# Side-chain replacements in a minibinder against a bacterial DUF2203 family protein

The site on this bacterial DUF2203 family protein poses a mixed chemical problem. Its helices and an adjoining loop expose aliphatic side chains among arginines and carboxylates, so a binder must cover nonpolar surface while accommodating charges of both signs. Structures and binding outcomes alike were computed, and nothing was measured experimentally.

Target sequence: MAHHVFTVGEANALVPTLTQTFQQIDAHNYQIREATEKIEVLDLLWGAAVRDPSNGDHKDYMTHRETVDRALRGIQRSIQEGVVAHGLRLPLGGIEEGLVDFPTTYQGRWVYLCWHMGEREILYWHETDTGFQGRQEITAAQRDEMGRDDPADLDDSELDF

Starting binder, 80 residues: MRRRRSSQSRSFELLDFLLEAWREYKEEGYVSINNFFLIFIDFILEFFEEFGIEPYEDMDEEELEEFKEEFREFLRRRRR

Modelled complex:
């Protein structure tokens, strides 16, 4: 699969979208937590009896379960539309930490521009074999050079999507 | 395609599995409980890129049991 090569400017243009995406994820996750706590209370109260439609709490129990299902689908959709569809990389643990990587090139190799939730612009990059702990500030010279290499000349096996 | 339980029944079966896994995990205290369901989505995106919630509902019983086993192994690796 061919990867889009991001310049720093192109990556910056997506920061508002990423911020909104992770705000949506946080909202869905909050709904899941609240509904799950209510499900746990009803499970403790009734055990399997809450699954019987004649149970007085059955309707609420099913509503809470529907809320979890809908919110899980919401998180998945947010990631698909806000991250994956743009050709961005979601590193392991990136959903919970709010981390997204942009494929770019620097001096004839693939590297990642790195965004962390709360950052209002793209300021950091890292090698393909590191992550957040290996992030470095983008220098002025690098800012102009990143994304200028022809991806046809590079080995895509270094990218880890 | 293949005969399956209604999508409602399949969704409830997944949620039952996730709640069971969450109860085990919260008692251990290793991973933040706030993040458990985000970790599940991370698993889906990593191992089943085109098999989100919707493809999951198309699994037969054998595929579903394999999915559950892989998720539990994924959780074990994150404990360390």

In the starting model, binder helix 1 ran past target E40, D43, R51 and R65, and helix 2 lay against target I32, L72, I75, I79 and I95. Each variant was made from, and compared with, the best design so far.

## 1. L18F+N34D+I41A+L45F

The binder variant L18F+N34D+I41A+L45F was predicted to bind more tightly than the starting design. In helix 2, L45 had reached only target I79, whereas F45 also covered V84 and L90. The smaller A41 gave up target L72, kept I75 and I95, and formed a backbone hydrogen bond with Q76. D34 lost the asparagine's hydrogen bonds to target N29 and R33, and F18, in helix 1, lost the leucine's marginal contact with target L72.

Elsewhere, binder N35 gained a hydrogen bond to target E96, and binder D42 engaged the target loop at G93 and G94. Broader nonpolar coverage may have helped, but no single replacement could be credited. All four were carried forward.

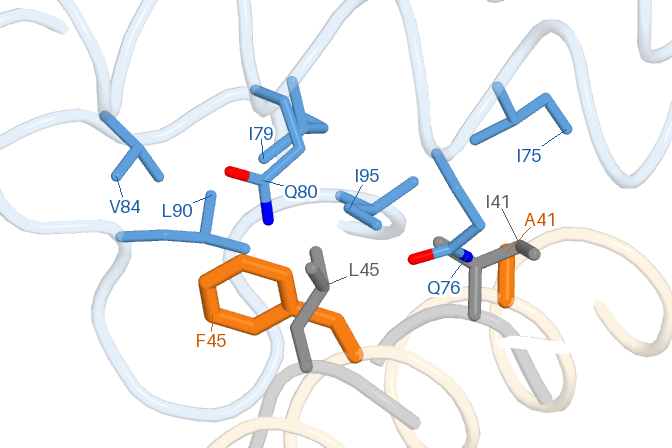
Binder replacements I41A+L45F, with old side chains in gray, new ones in orange and target residues, including I75, I79, V84 and L90, in blue. These views use one predicted model apiece and draw its polar contacts as dashes; the discussion ignores those that don't recur across predictions.

## 2. Y56S

With Y56S in a binder loop, predicted binding was weaker. The tyrosine had rested against target R73, which serine hardly reached, and hydrogen bonds from binder S11 to target R73 and binder N35 to target E96 disappeared. An aromatic ring offers arginine a broad surface that serine probably could not replace. Y56 was retained.

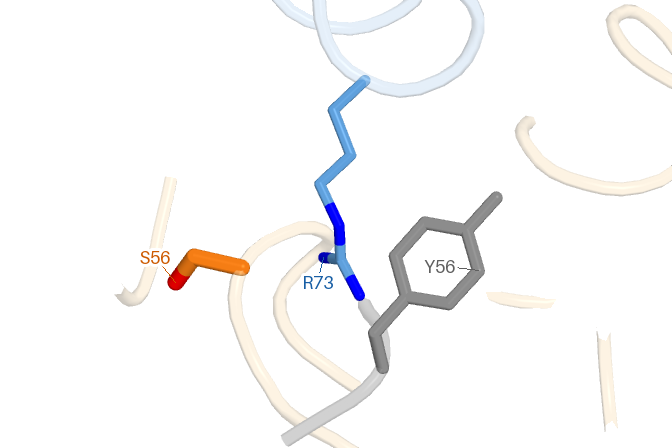
Y56S near target R73, with the old binder laid onto the new pose.

## 3. L19E

L19E, in binder helix 1, was predicted to be severely damaging. Leucine had only grazed target T36 and I39, but glutamate brought a negative charge close to target D43. The pose shifted, and binder N35 lost its hydrogen bond to target E96. Repulsion between the carboxylates was the likely cause, and leucine stayed.

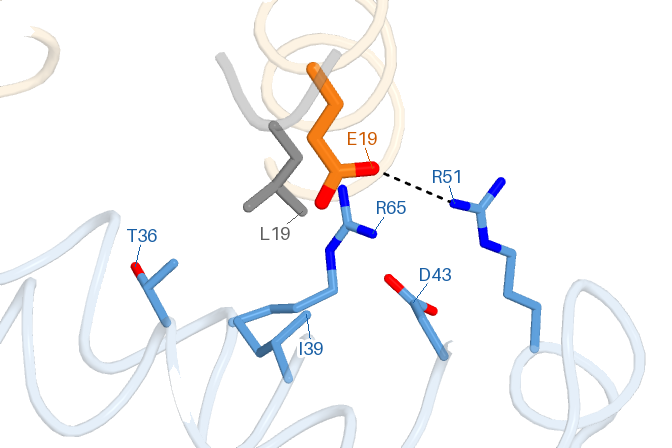
L19E with target T36, I39, D43, R51 and R65.

## 4. F37I

Tighter binding was predicted for F37I in binder helix 2. Phenylalanine had contacted target I32 and T36, while isoleucine kept I32 and settled against N29 and R33. Binder Y56 gained a backbone hydrogen bond with target R73, although binder L38 left target N29. The compact, branched side chain may have fitted this stretch of target helix better than the ring. I37 became part of the best design so far.

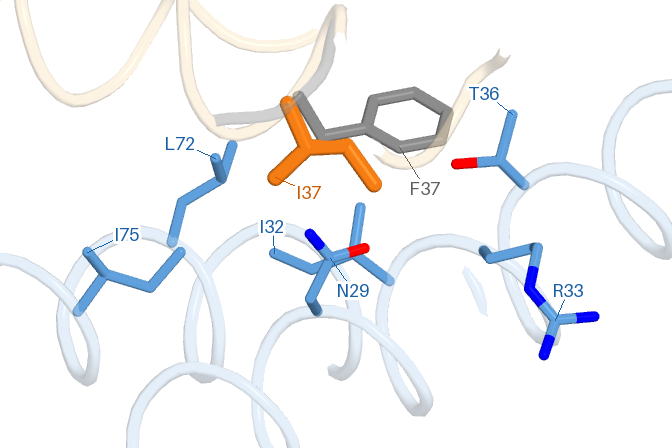
F37I with target N29, I32, R33 and T36.

## 5. E57S

The binder loop replacement E57S was predicted to be tolerated. Glutamate had formed a salt bridge with target R73 in the starting model, but by this stage the contact was marginal, and serine made no persistent contact. Binder F12 lost its packing on target M62 and R65, and binder D16 its salt bridge to target R51, without evident cost. The replacement was not adopted.

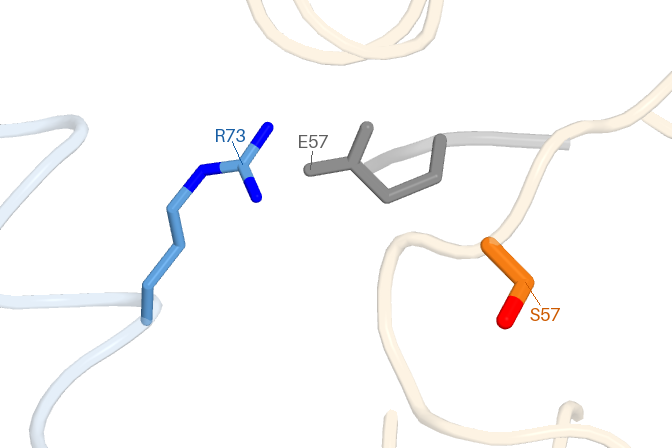
E57S near target R73.

## 6. F45M

F45M left predicted binding essentially unchanged. In binder helix 2, methionine lay against target Q76 and I79 instead of I79, V84 and L90, and binder A41 lost its backbone hydrogen bond with target Q76. A flexible nonpolar chain apparently served as well as the ring, suggesting that reaching V84 and L90 was not essential. F45 remained.

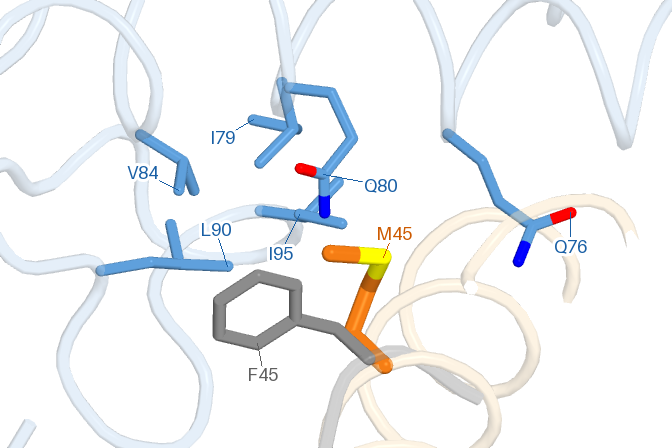
F45M with target Q76, I79, V84 and L90.

## 7. Y56H

The Y56H variant was predicted to bind far more weakly. Binder Y56 had made a backbone hydrogen bond with target R73, whereas histidine held no lasting contact. The pose moved, and the salt bridge from binder R23 to target D43 was lost. As with serine, a smaller, more polar residue may have failed to support this loop against R73, although the contacts did not explain the size of the penalty. Tyrosine was kept.

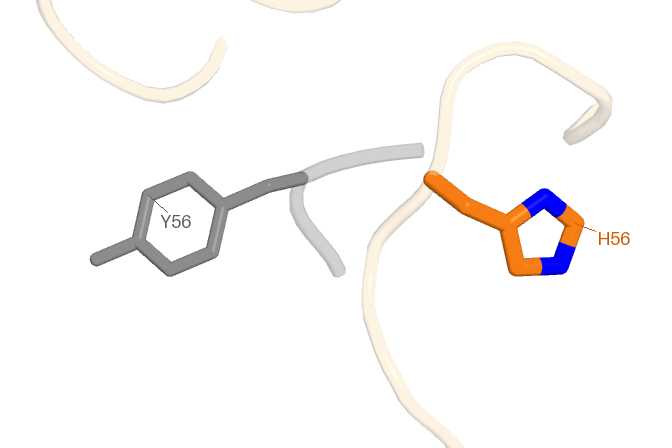
Y56H, with the old binder laid onto the new pose and no target residue close enough to be drawn.

## 8. R10F+L19R+D42E+F45Y

Together, the binder replacements R10F+L19R+D42E+F45Y were predicted to be damaging. In helix 1, F10 contacted target L72 and formed a backbone hydrogen bond with R65, where arginine had made no stable contact. R19 exchanged packing on target I39 for salt bridges to E40 and D43. In helix 2, E42 hydrogen-bonded to the backbone of target G93 and I95, rather than G94, I95 and E96. Y45 gave up target L90 but hydrogen-bonded with Q76 and Q80.

Meanwhile, binder F18 lost the contacts it had acquired with target I32 and V68, and binder W22 lost its hydrogen bond to target E40. The new polar interactions may not have repaid the lost packing, but no replacement was isolated as the cause. None was kept.

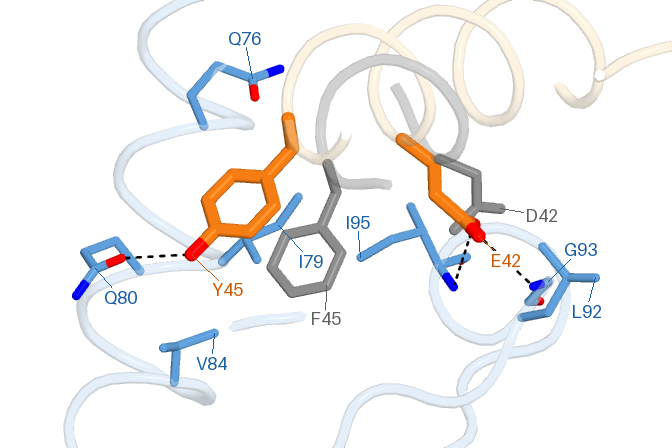
D42E+F45Y with target Q76, I79, Q80, V84, G93 and I95.

## 9. F40L

F40L, in binder helix 2, was predicted to bind more weakly. Both side chains packed against target L72, so the direct contact did not explain the difference. Binder L38 regained target N29, but binder F18 came away from target I32 and V68. The larger ring may have helped seat the neighboring helix, and it was retained.

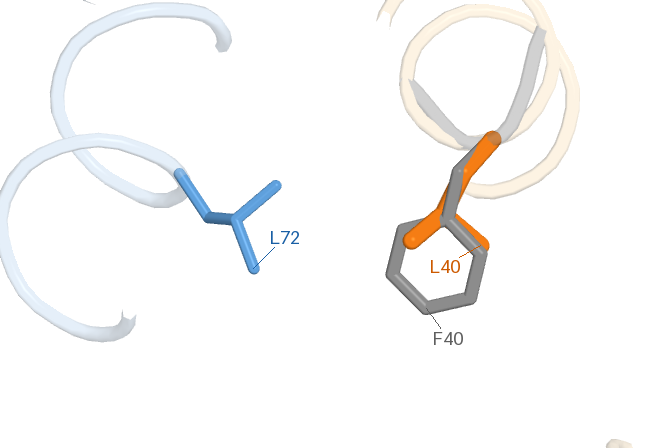
F40L beside target L72.

## 10. K26L

For K26L in binder helix 1, the prediction was much weaker binding. Lysine had formed a salt bridge with target E40, which leucine cannot do. The variant could not be placed reliably on the target, so its contacts were unknown. The result suggested that this charge pair helped to position the binder, and K26 stayed.

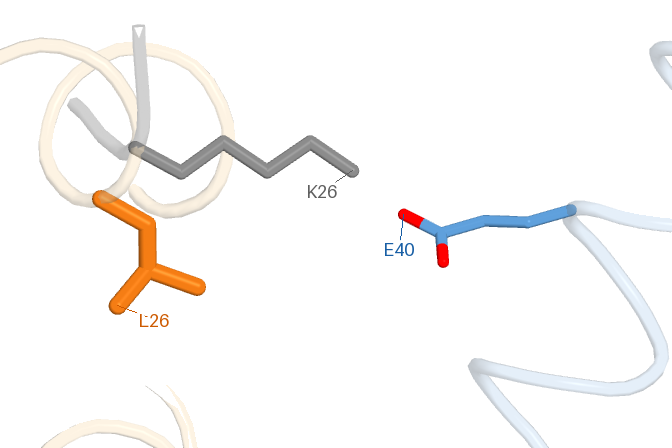
K26L near target E40, with the variant laid onto the earlier design's pose.

## 11. L38F

Predicted binding was about the same with L38F. In binder helix 2, phenylalanine preserved the leucine's contacts with target I95 and E96 and extended to I25 and N29, while binder F12 lost its packing on target R65. The site seemed to have room for a ring without rewarding it, and leucine remained.

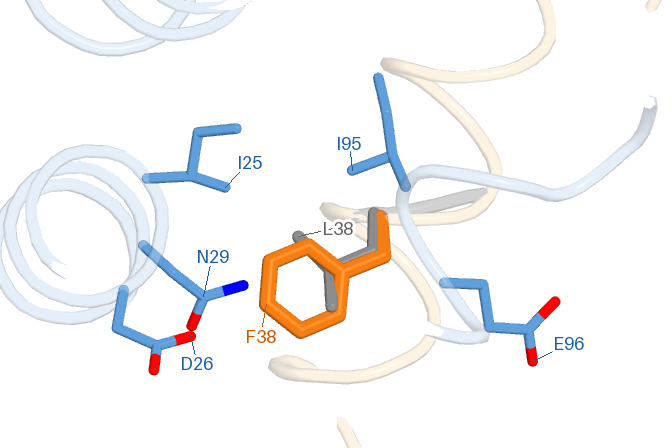
L38F with target I25, N29, I95 and E96.

## 12. D34E

D34E, also in binder helix 2, was predicted to be neutral. Glutamate kept the aspartate's backbone hydrogen bond with target N29 and salt bridge to R33, and added packing against R33. Binder F12 lost packing on target R65, and binder Y56 its backbone hydrogen bond with target R73. A flexible arginine can plausibly meet either length of acid. The replacement was not carried forward.

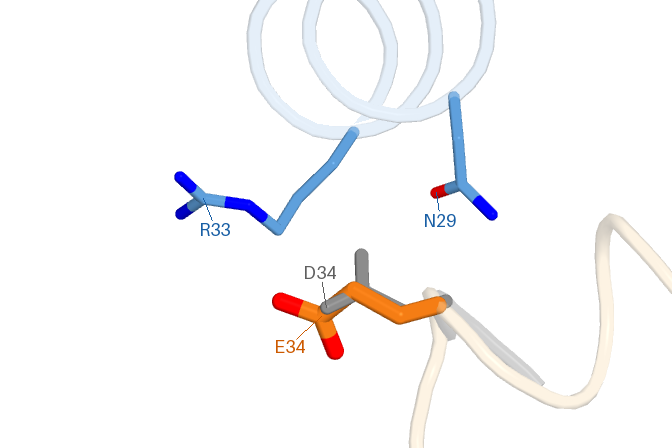
D34E with target N29 and R33.

## 13. R10G

R10G, in binder helix 1, was predicted to be tolerated. Neither residue contacted the target consistently, which probably explained why the side chain was dispensable. Contacts from binder F12 to target M62 and binder D16 to target R51 lapsed without apparent penalty. The best design so far kept R10.

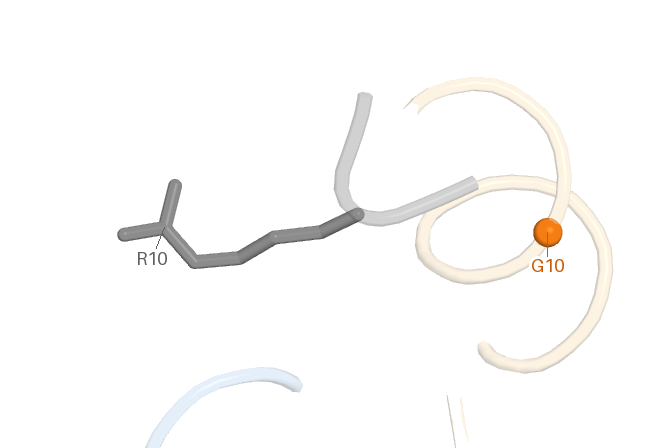
R10G, with the old binder laid onto the new pose and no target residue near enough to be shown.

## 14. F12L+D16G+L19M+E46R

The binder variant F12L+D16G+L19M+E46R was predicted to bind more weakly. In helix 1, F12 had covered target M62, R65 and E66, but leucine engaged only R65. G16 abolished the salt bridges to target R51 and R65, while M19 extended from target I39 to T36 and E40. In helix 2, E46 had packed against target L92, whereas arginine only brushed that loop.

Binder F18 also lost target I32 and V68, and binder L38 lost target I95. Missing charge pairs, reduced packing and glycine's poor helix propensity could each have contributed. All four replacements were discarded.

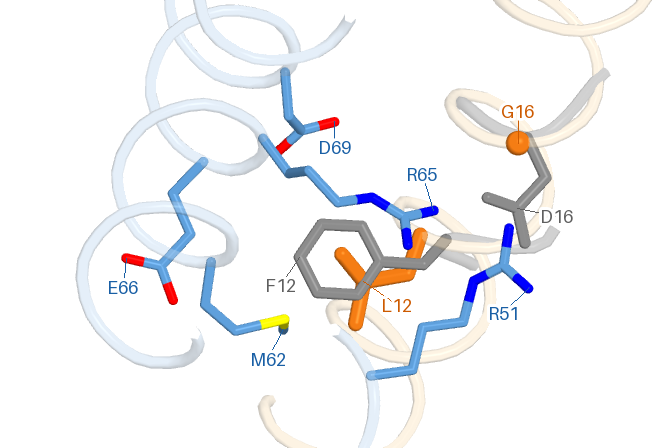
F12L+D16G with target R51, M62, R65 and E66.

## 15. D34K

The charge reversal D34K made no appreciable difference to predicted binding. Binder K34 lost the salt bridge to target R33 but preserved the backbone hydrogen bond with N29, and binder F12 came away from target M62 and R65. Since aspartate, glutamate and lysine performed alike, the salt bridge probably contributed little. D34 was left in place.

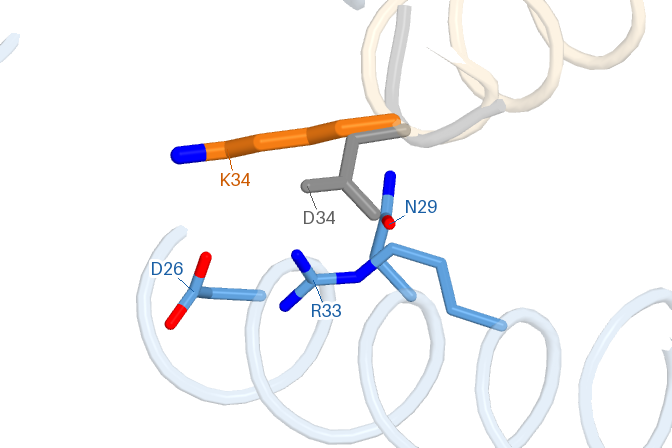
D34K with target D26, N29 and R33.

## 16. P55D

P55D, in the binder loop, was predicted to be advantageous. Proline had made no sustained contact, whereas aspartate formed a salt bridge with target R73. Neighboring binder Y56 lost its backbone hydrogen bond with R73 but packed against that arginine, and binder L38 regained target N29. The new charge pair was the likeliest source of the gain, though removing proline may also have relaxed the loop. D55 was adopted.

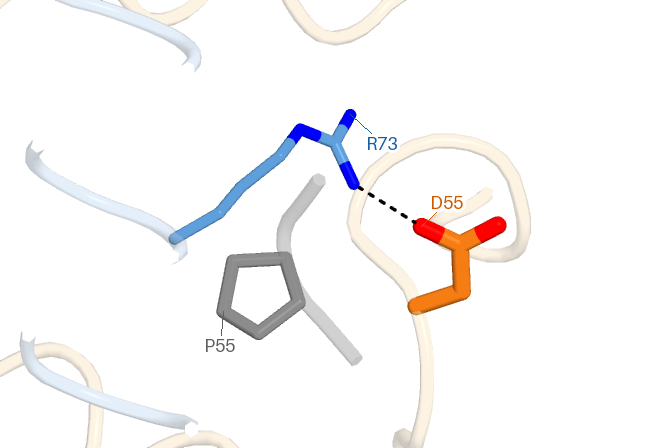
P55D near target R73, with the old binder laid onto the new pose.

## The final design

The best design overall carried L18F+N34D+F37I+I41A+L45F+P55D. It was predicted to bind far more tightly than the starting binder, and its interface was modelled with confidence.

Final sequence: MRRRRSSQSRSFELLDFFLEAWREYKEEGYVSIDNFILIFADFIFEFFEEFGIEDYEDMDEEELEEFKEEFREFLRRRRR

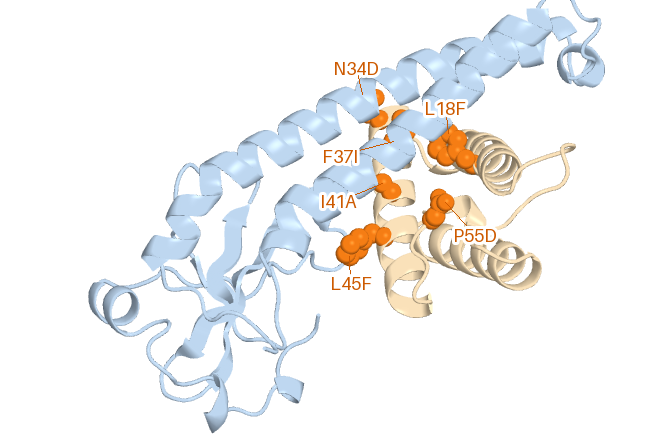
The final complex, with the target in pale blue, the binder in pale orange and side chains that differ from the start as orange spheres.

## What the target wants from a binder

The predictions favored a largely nonpolar face on binder helix 2. Isoleucine was preferred to phenylalanine at position 37, against target N29, I32 and R33, and phenylalanine to leucine at position 40, against target L72. Position 38 accepted leucine or phenylalanine beside target I95, and position 45 accepted phenylalanine or methionine beside target I79. Binder A41 and F18 belonged to an advantageous combination but were never tested alone, and neither was D42, which hydrogen-bonded to the backbone of target G94, I95 and E96.

Around this face, the models favored lysine at binder position 26 opposite target E40, and aspartate at 55 with tyrosine at 56 against target R73. Binder D16 paired with target R51 and R65, and binder R23 with target D43, although their individual value was not established. Binder positions 10, 34 and 57 tolerated the single replacements tried.

The predictions argued against an acid at binder position 19 near target D43, removing the charge of binder K26, and replacing binder Y56 with a smaller polar residue. Additional contacts alone did not ensure tighter predicted binding.